# Editing a nanobody against a DPANN carboxymuconolactone decarboxylase family protein

The site on this carboxymuconolactone decarboxylase family protein, from the DPANN group, posed a mixed chemical problem. Its helices and N-terminal loop placed aromatic side chains among lysines and carboxylates, so a binder had to cover nonpolar surface while accommodating charges of both signs. Every structure and outcome here came from computational prediction, and real binding may differ.

Target sequence: MAELFDKDYMKASAKFKEASKEQVEAFKKYKETLTKGPFDKKTSELLMLAAGIAIQCDYCIDSHSKKAKAAGATSEELAFVVHLAAEVKHGATVSYGLKALQE

Starting nanobody: QVQLVESGGGLVQPGGSLRLSCAASGFDFELYVMNWYRQVPGQGLEWVTSITLSGRAAYADSVKGRFTVSRDNPKSTVSLQMNSLKPEDTGVYYCMAFDFDDFDDDHWGQGTQVTVSS

Co-folded model of the target and the binder:
Amino acid sequence: MAELFDKDYMKASAKFKEASKEQVEAFKKYKETLTKGPFDKKTSELLMLAAGIAIQCDYCIDSHSKKAKAAGATSEELAFVVHLAAEVKHGATVSYGLKALQE
Amino acid sequence: QVQLVESGGGLVQPGGSLRLSCAASGFDFELYVMNWYRQVPGQGLEWVTSITLSGRAAYADSVKGRFTVSRDNPKSTVSLQMNSLKPEDTGVYYCMAFDFDDFDDDHWGQGTQVTVSS
């Protein structure tokens, strides 16, 4: 099973935060505004999960799937999010792949 | 009032075992990556292990196969089972809570002493 948050990750994360204090502070304020948005917590986590799946972010999937479950998401809802993300990837792949048929 | 309290440290002979526990309060424990670090005498702070929200674990090479991290979300605790202990494992062990996607300040416990000696 792939490891997340290993030695190299945790060391790099600490260095990133140390070198990026202003950006981290601005990002915390930005993140706070997202919690006050037009979607409830479950919907917001499912949307972030779909985006994480589409960009293939294992860290995002681990976090947002658990946070969505904690906010009441069912296994059926999680599976459907996978299908929706896959549909977006399908469209992107076909659209880009049509270049192979162009003369 | 975020709080992390480690326990279970002590004196043990080489080859022995200890189980450390970390009790969390004041935050949504299940939504954090939990870590164990240790301060080894004469050296800096060393990452030992992490366990994700979903229970996926990672280990430092020096402890892999000997240490096992686990979490009990209903009880807001993370535990470290340490087997086949060596004198090199001597140090102060800290638990730490980390939120991957919020850049929140890390939460640290006060530590528990582990001494592996004849």

Numbering is sequential along each chain, without an antibody numbering scheme, and residues belong to the nanobody unless marked as the target's. Each variant was compared with the parent sequence, meaning the best design up to that point.

## Ser54Ala and Phe100Ala

Ser54Ala with Phe100Ala gave a large predicted loss. Ser54 in CDR2 had hydrogen-bonded to target Asp62, while Phe100 in CDR3 had packed against target Phe5, Tyr59 and Cys60. The alanines removed both a hydroxyl and an aromatic ring, and no reliable pose remained. Either edit could have been responsible.

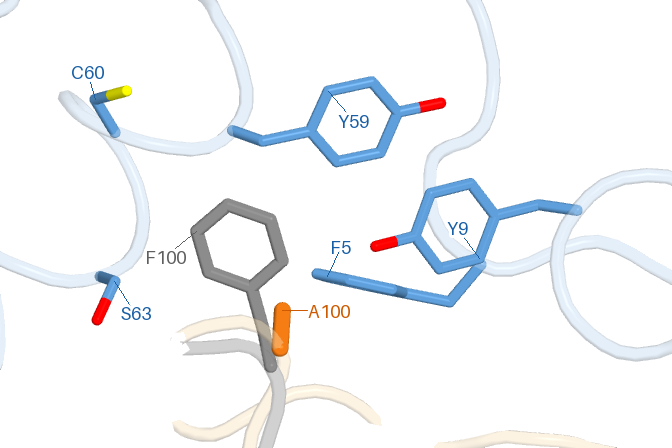
Phe100Ala near target Phe5, Tyr59 and Cys60, with the old side chain gray, the new one orange and target residues blue. In every panel, a dashed line is a polar contact in that particular model; the text follows the consensus of the predictions, so the two can differ.

## Val33Gln

Val33Gln was a far poorer predicted binder. Val33 in CDR1 had rested against target Phe5, and with glutamine the complex could not be modelled confidently. A longer, polar side chain was probably a poor partner for that ring.

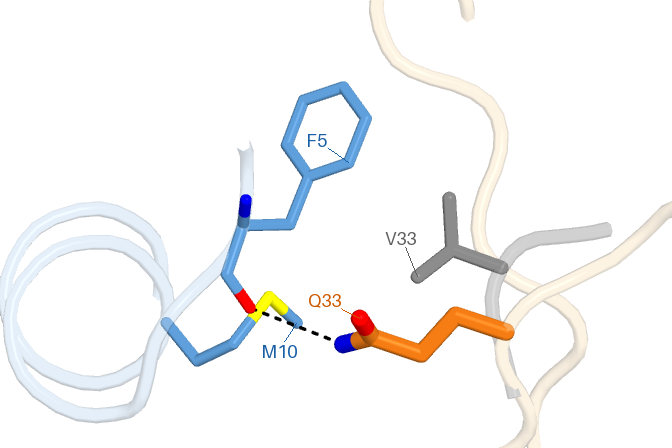
Val33Gln beside target Phe5 and Met10.

## Val33Ile and Phe103Tyr

Val33Ile with Phe103Tyr underperformed badly in silico. Isoleucine added a carbon beside target Phe5, and tyrosine added a hydroxyl to a CDR3 ring that had contacted target Phe16, Lys17, Val24 and Phe27. The pose became uncertain, and this variant alone could not separate the edits.

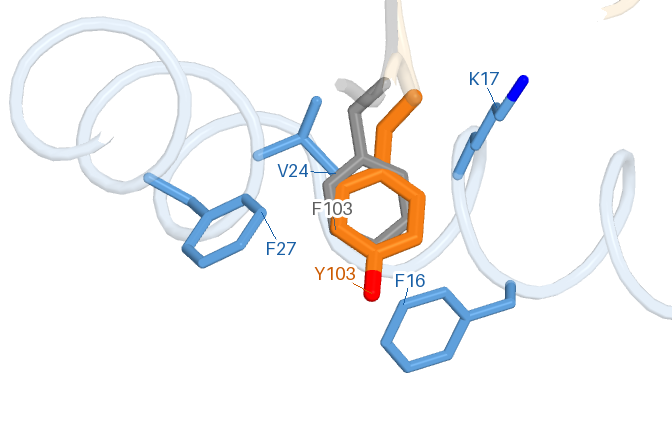
Phe103Tyr among target Phe16, Lys17, Val24 and Phe27.

## Val33Lys

Val33Lys was expected to reduce affinity sharply. It put a long, charged side chain where valine had met target Phe5, and no dependable pose emerged. Both length and charge may have counted against it.

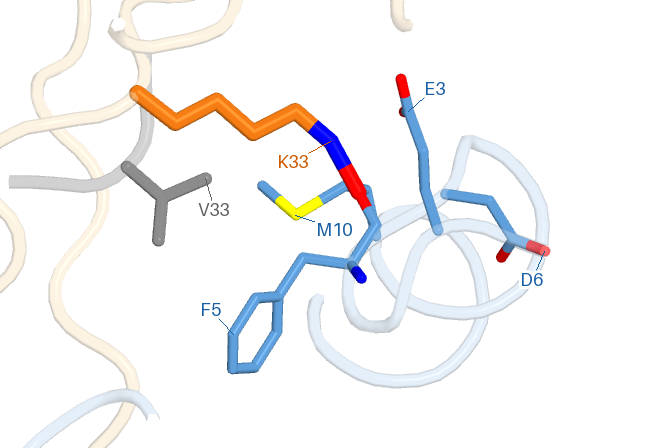
Val33Lys near target Glu3, Phe5, Asp6 and Met10.

## Phe103Tyr

Phe103Tyr alone was a better predicted binder and became the parent sequence. The ring kept its packing on target Phe16, Val24 and Phe27, though not Lys17, and Ser50 gained a hydrogen bond to the backbone of target Leu4. The new hydroxyl had no evident partner, leaving the gain only partly explained.

This result also pointed to Val33Ile as the cause of the earlier pair's loss. With isoleucine, glutamine and lysine all unfavorable, position 33 apparently had little room beyond valine.

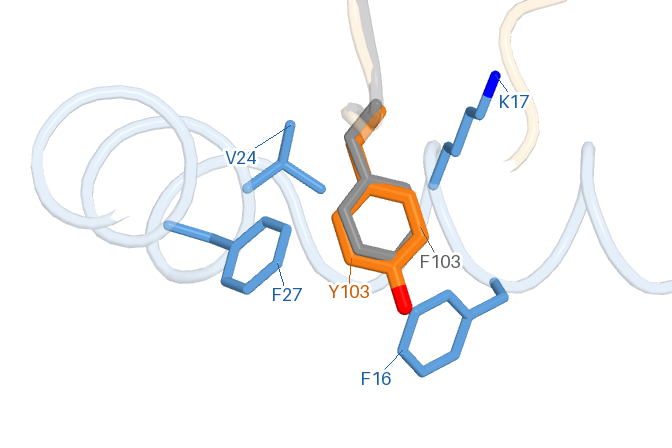
Phe103Tyr with target Phe16, Lys17, Val24 and Phe27.

## Ala58Ser and Asp104Ala

With Ala58Ser and Asp104Ala, the modelled interface deteriorated. Ala58 in CDR2 had packed on target Glu3 and Asp6, which serine only grazed. In CDR3, Ala104 settled against target Val24 and Lys28, and Asp102 against target Lys31. However, Thr52 lost its hydrogen bond to target Asp62, and both Ser50 and Thr52 lost their contacts with target Leu4. Loosening of CDR2 may have outweighed the new packing, though neither edit was tested alone.

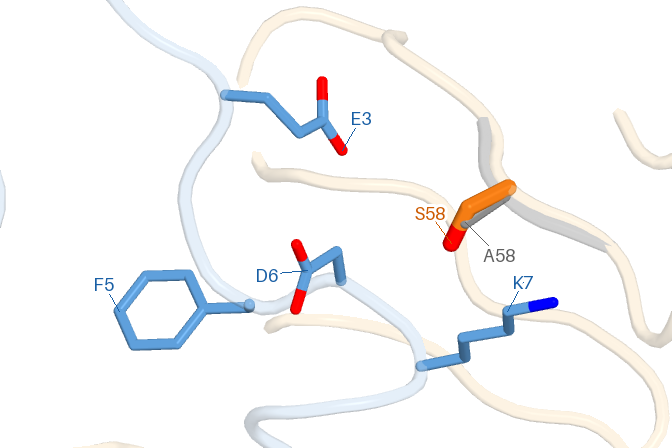
Ala58Ser near target Glu3, Phe5, Asp6 and Lys7, with the old binder laid onto the new pose.

## Glu30Gln and Ala57Thr

Glu30Gln with Ala57Thr produced a predicted gain, and both edits were carried forward. Position 30 in CDR1 had only brushed target Ala70 and now brushed target Lys66 too. Position 57 in CDR2 stayed in marginal contact with target Glu3. These peripheral contacts did not explain the improvement or show which edit mattered.

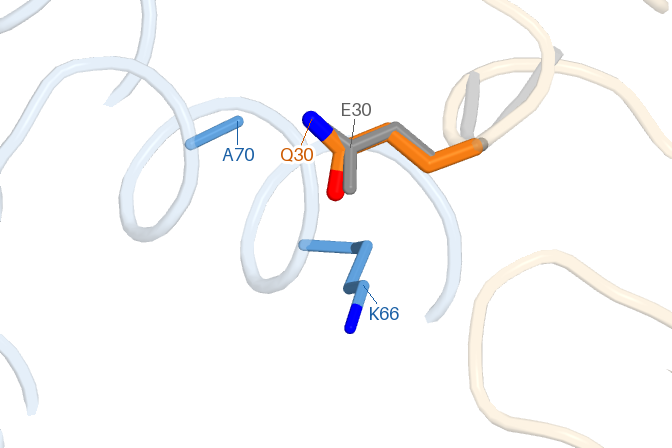
Glu30Gln near target Lys66 and Ala70.

## Ser50Asp

Ser50Asp underperformed the parent sequence in silico. Ser50 in CDR2 had hydrogen-bonded to the backbone of target Phe5, whereas aspartate merely packed against that residue. The nanobody's Tyr59 gained a backbone hydrogen bond to target Glu3, but Ala58 lost contact with target Asp6. A carboxylate cannot donate a hydrogen bond as a hydroxyl can, and it was probably costly to bury here.

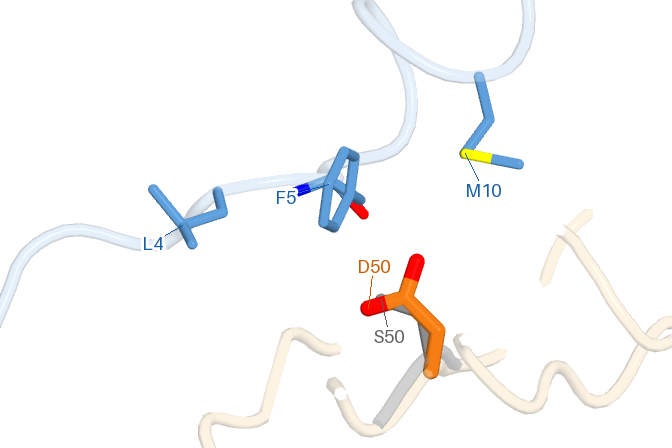
Ser50Asp beside target Leu4, Phe5 and Met10.

## Gln30Phe and Phe100Lys

Gln30Phe with Phe100Lys was a much poorer predicted binder. Gln30 had lain at the rim, while Phe100 had packed on target Phe5, Tyr59, Cys60 and Ser63. The variant had no trustworthy pose. Putting a charge in the ring's place seemed the likelier cause, but Gln30Phe could not be excluded.

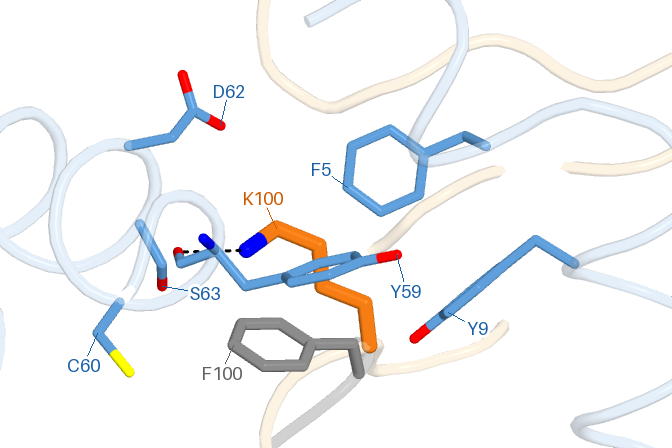
Phe100Lys near target Phe5, Tyr59, Cys60 and Ser63.

## Phe98Arg

Phe98Arg brought a steep predicted loss. Phe98 in CDR3 had packed against target Phe5, Tyr9 and Met10. Arginine made no consistent target contact, and the nanobody adopted a different pose, suggesting that the ring had helped anchor it on this nonpolar patch.

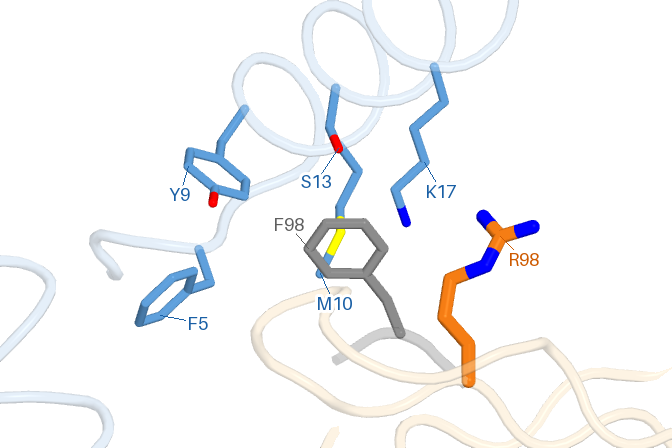
Phe98Arg with target Phe5, Tyr9 and Met10.

## Leu53Arg

Leu53Arg was expected to reduce affinity greatly. Leu53 in CDR2 had lain against target Ser63, Lys66 and Lys67, and arginine left the docking uncertain. Leucine can pack along the hydrocarbon stems of lysines, whereas arginine probably brought its positive charge too near theirs.

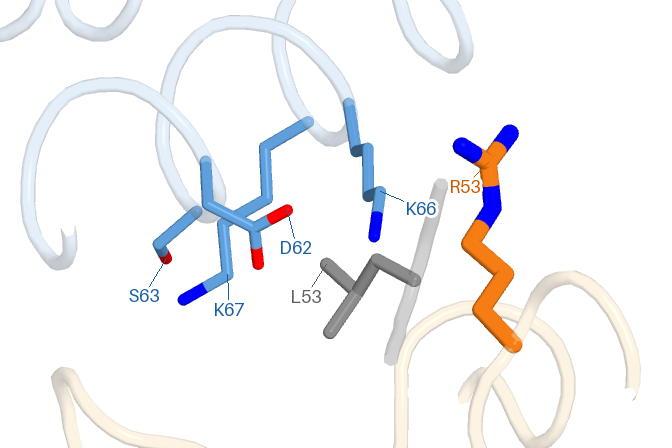
Leu53Arg near target Ser63, Lys66 and Lys67.

## Ser54Arg

Ser54Arg made the modelled interface deteriorate severely. Serine's hydrogen bond to target Asp62 gave way to simple packing, with no salt bridge despite the opposite charges. Gln30 gained contact with target Lys66, while Phe100 lost target Ser63. Arginine was probably too long to engage a carboxylate that serine already reached.

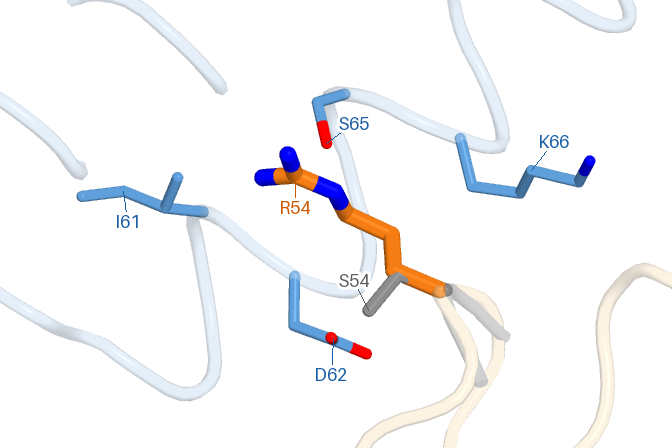
Ser54Arg beside target Asp62 and Lys66.

## Thr57Tyr and Phe98Leu

Thr57Tyr with Phe98Leu underperformed by a wide margin in silico. Tyrosine added bulk where threonine had skimmed target Glu3, and leucine replaced the ring against target Phe5, Tyr9 and Met10. No convincing pose was found. Hydrophobicity alone may not have sufficed at position 98, although the accompanying edit left that unproven.

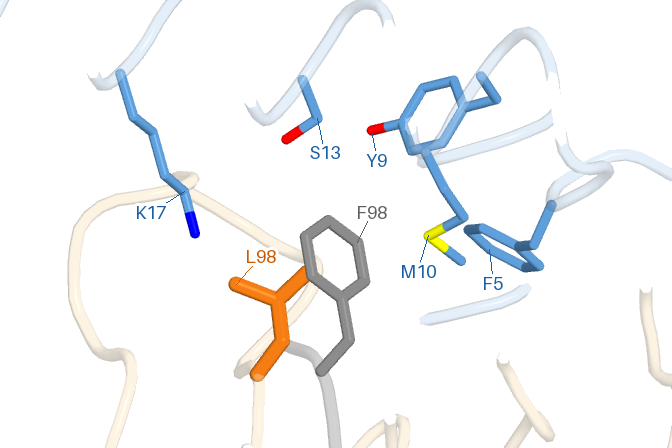
Phe98Leu near target Phe5, Tyr9 and Met10.

## Phe100Glu and Asp102His

Phe100Glu with Asp102His gave a heavy predicted loss. Glu100 still touched target Phe5 and Ser63, but lost target Tyr59 and Cys60 and sat near the like charge of target Asp62. Position 102 made only glancing contacts before and after. Leu53 also lost target Ser63, and Asp99 lost its salt bridge to target Lys67. Lost packing and repulsion at position 100 offered a plausible explanation, though the edits were not separated.

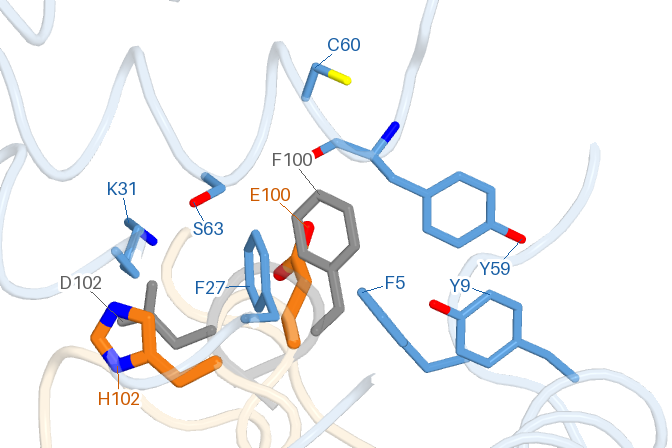
Phe100Glu and Asp102His with target Phe5, Phe27, Lys31, Tyr59, Cys60 and Ser63.

## Tyr103Trp

Tyr103Trp was a poorer predicted binder. Like tyrosine in the parent sequence, tryptophan packed on target Phe16, Lys17, Val24 and Phe27. It added a backbone hydrogen bond to target Lys17, and Ser50 gained packing on target Phe5. These contacts did not account for the loss, but the larger ring may have fitted less comfortably.

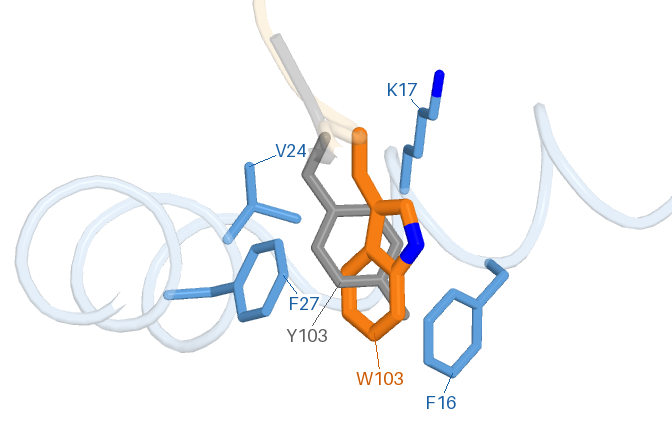
Tyr103Trp among target Phe16, Lys17, Val24 and Phe27.

## Asp101Glu

Asp101Glu was expected to enhance affinity and was kept. Asp101 in CDR3 had formed a hydrogen bond with target His64 and a salt bridge with target Lys67. Glutamate gave up the bridge, but kept the hydrogen bond, packed against the histidine and made a backbone hydrogen bond to target Lys31. Asp104 gained packing on target Lys28, while Arg56 lost target Met1. The extra methylene may have seated the loop better, with Asp99 still pairing with target Lys67.

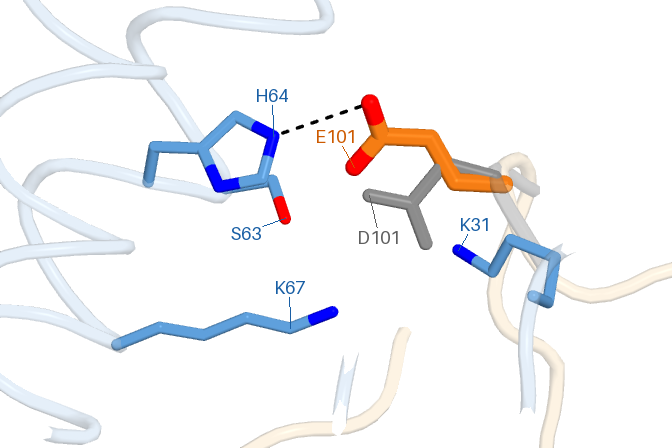
Asp101Glu near target Lys31, Ser63, His64 and Lys67.

## The resulting design

The best design carried Glu30Gln, Ala57Thr, Asp101Glu and Phe103Tyr. It was a far better predicted binder than the starting nanobody, with a confidently modelled interface.

Final sequence: QVQLVESGGGLVQPGGSLRLSCAASGFDFQLYVMNWYRQVPGQGLEWVTSITLSGRTAYADSVKGRFTVSRDNPKSTVSLQMNSLKPEDTGVYYCMAFDFEDYDDDHWGQGTQVTVSS

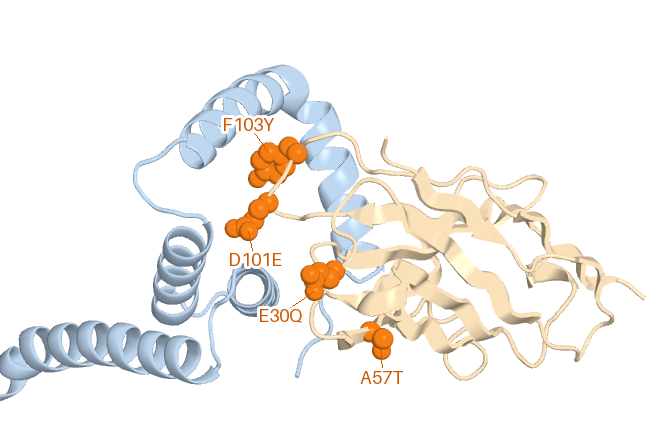
The whole final complex, with the target pale blue, the nanobody pale orange and side chains that differ from the start as orange spheres.

## What this target wants

The predictions favored a close-fitting nonpolar core around target Phe5, formed by compact Val33 and aromatic Phe98 and Phe100, with framework Trp47 against target Asp6, Lys7 and Met10. Evidence for Phe100 came only from paired edits. At position 103, against target Phe16, Val24 and Phe27, tyrosine was preferred to phenylalanine and tryptophan.

In CDR2, the models favored small hydroxyl side chains, with Ser50 bonding to the target's N-terminal backbone and Thr52 and Ser54 to target Asp62. Leu53 suited the neighboring target lysines, and Arg56 paired with target Asp58. In CDR3, Glu101 met target His64, while Asp99, Asp104 and Asp106 formed salt bridges with target Lys67, Lys28 and Lys17, respectively.

The predictions argued against enlarging position 33, replacing the core rings with charged residues, and placing aspartate at 50 or arginine at 53 or 54. They favored modest changes that preserved the existing packing and hydrogen bonds.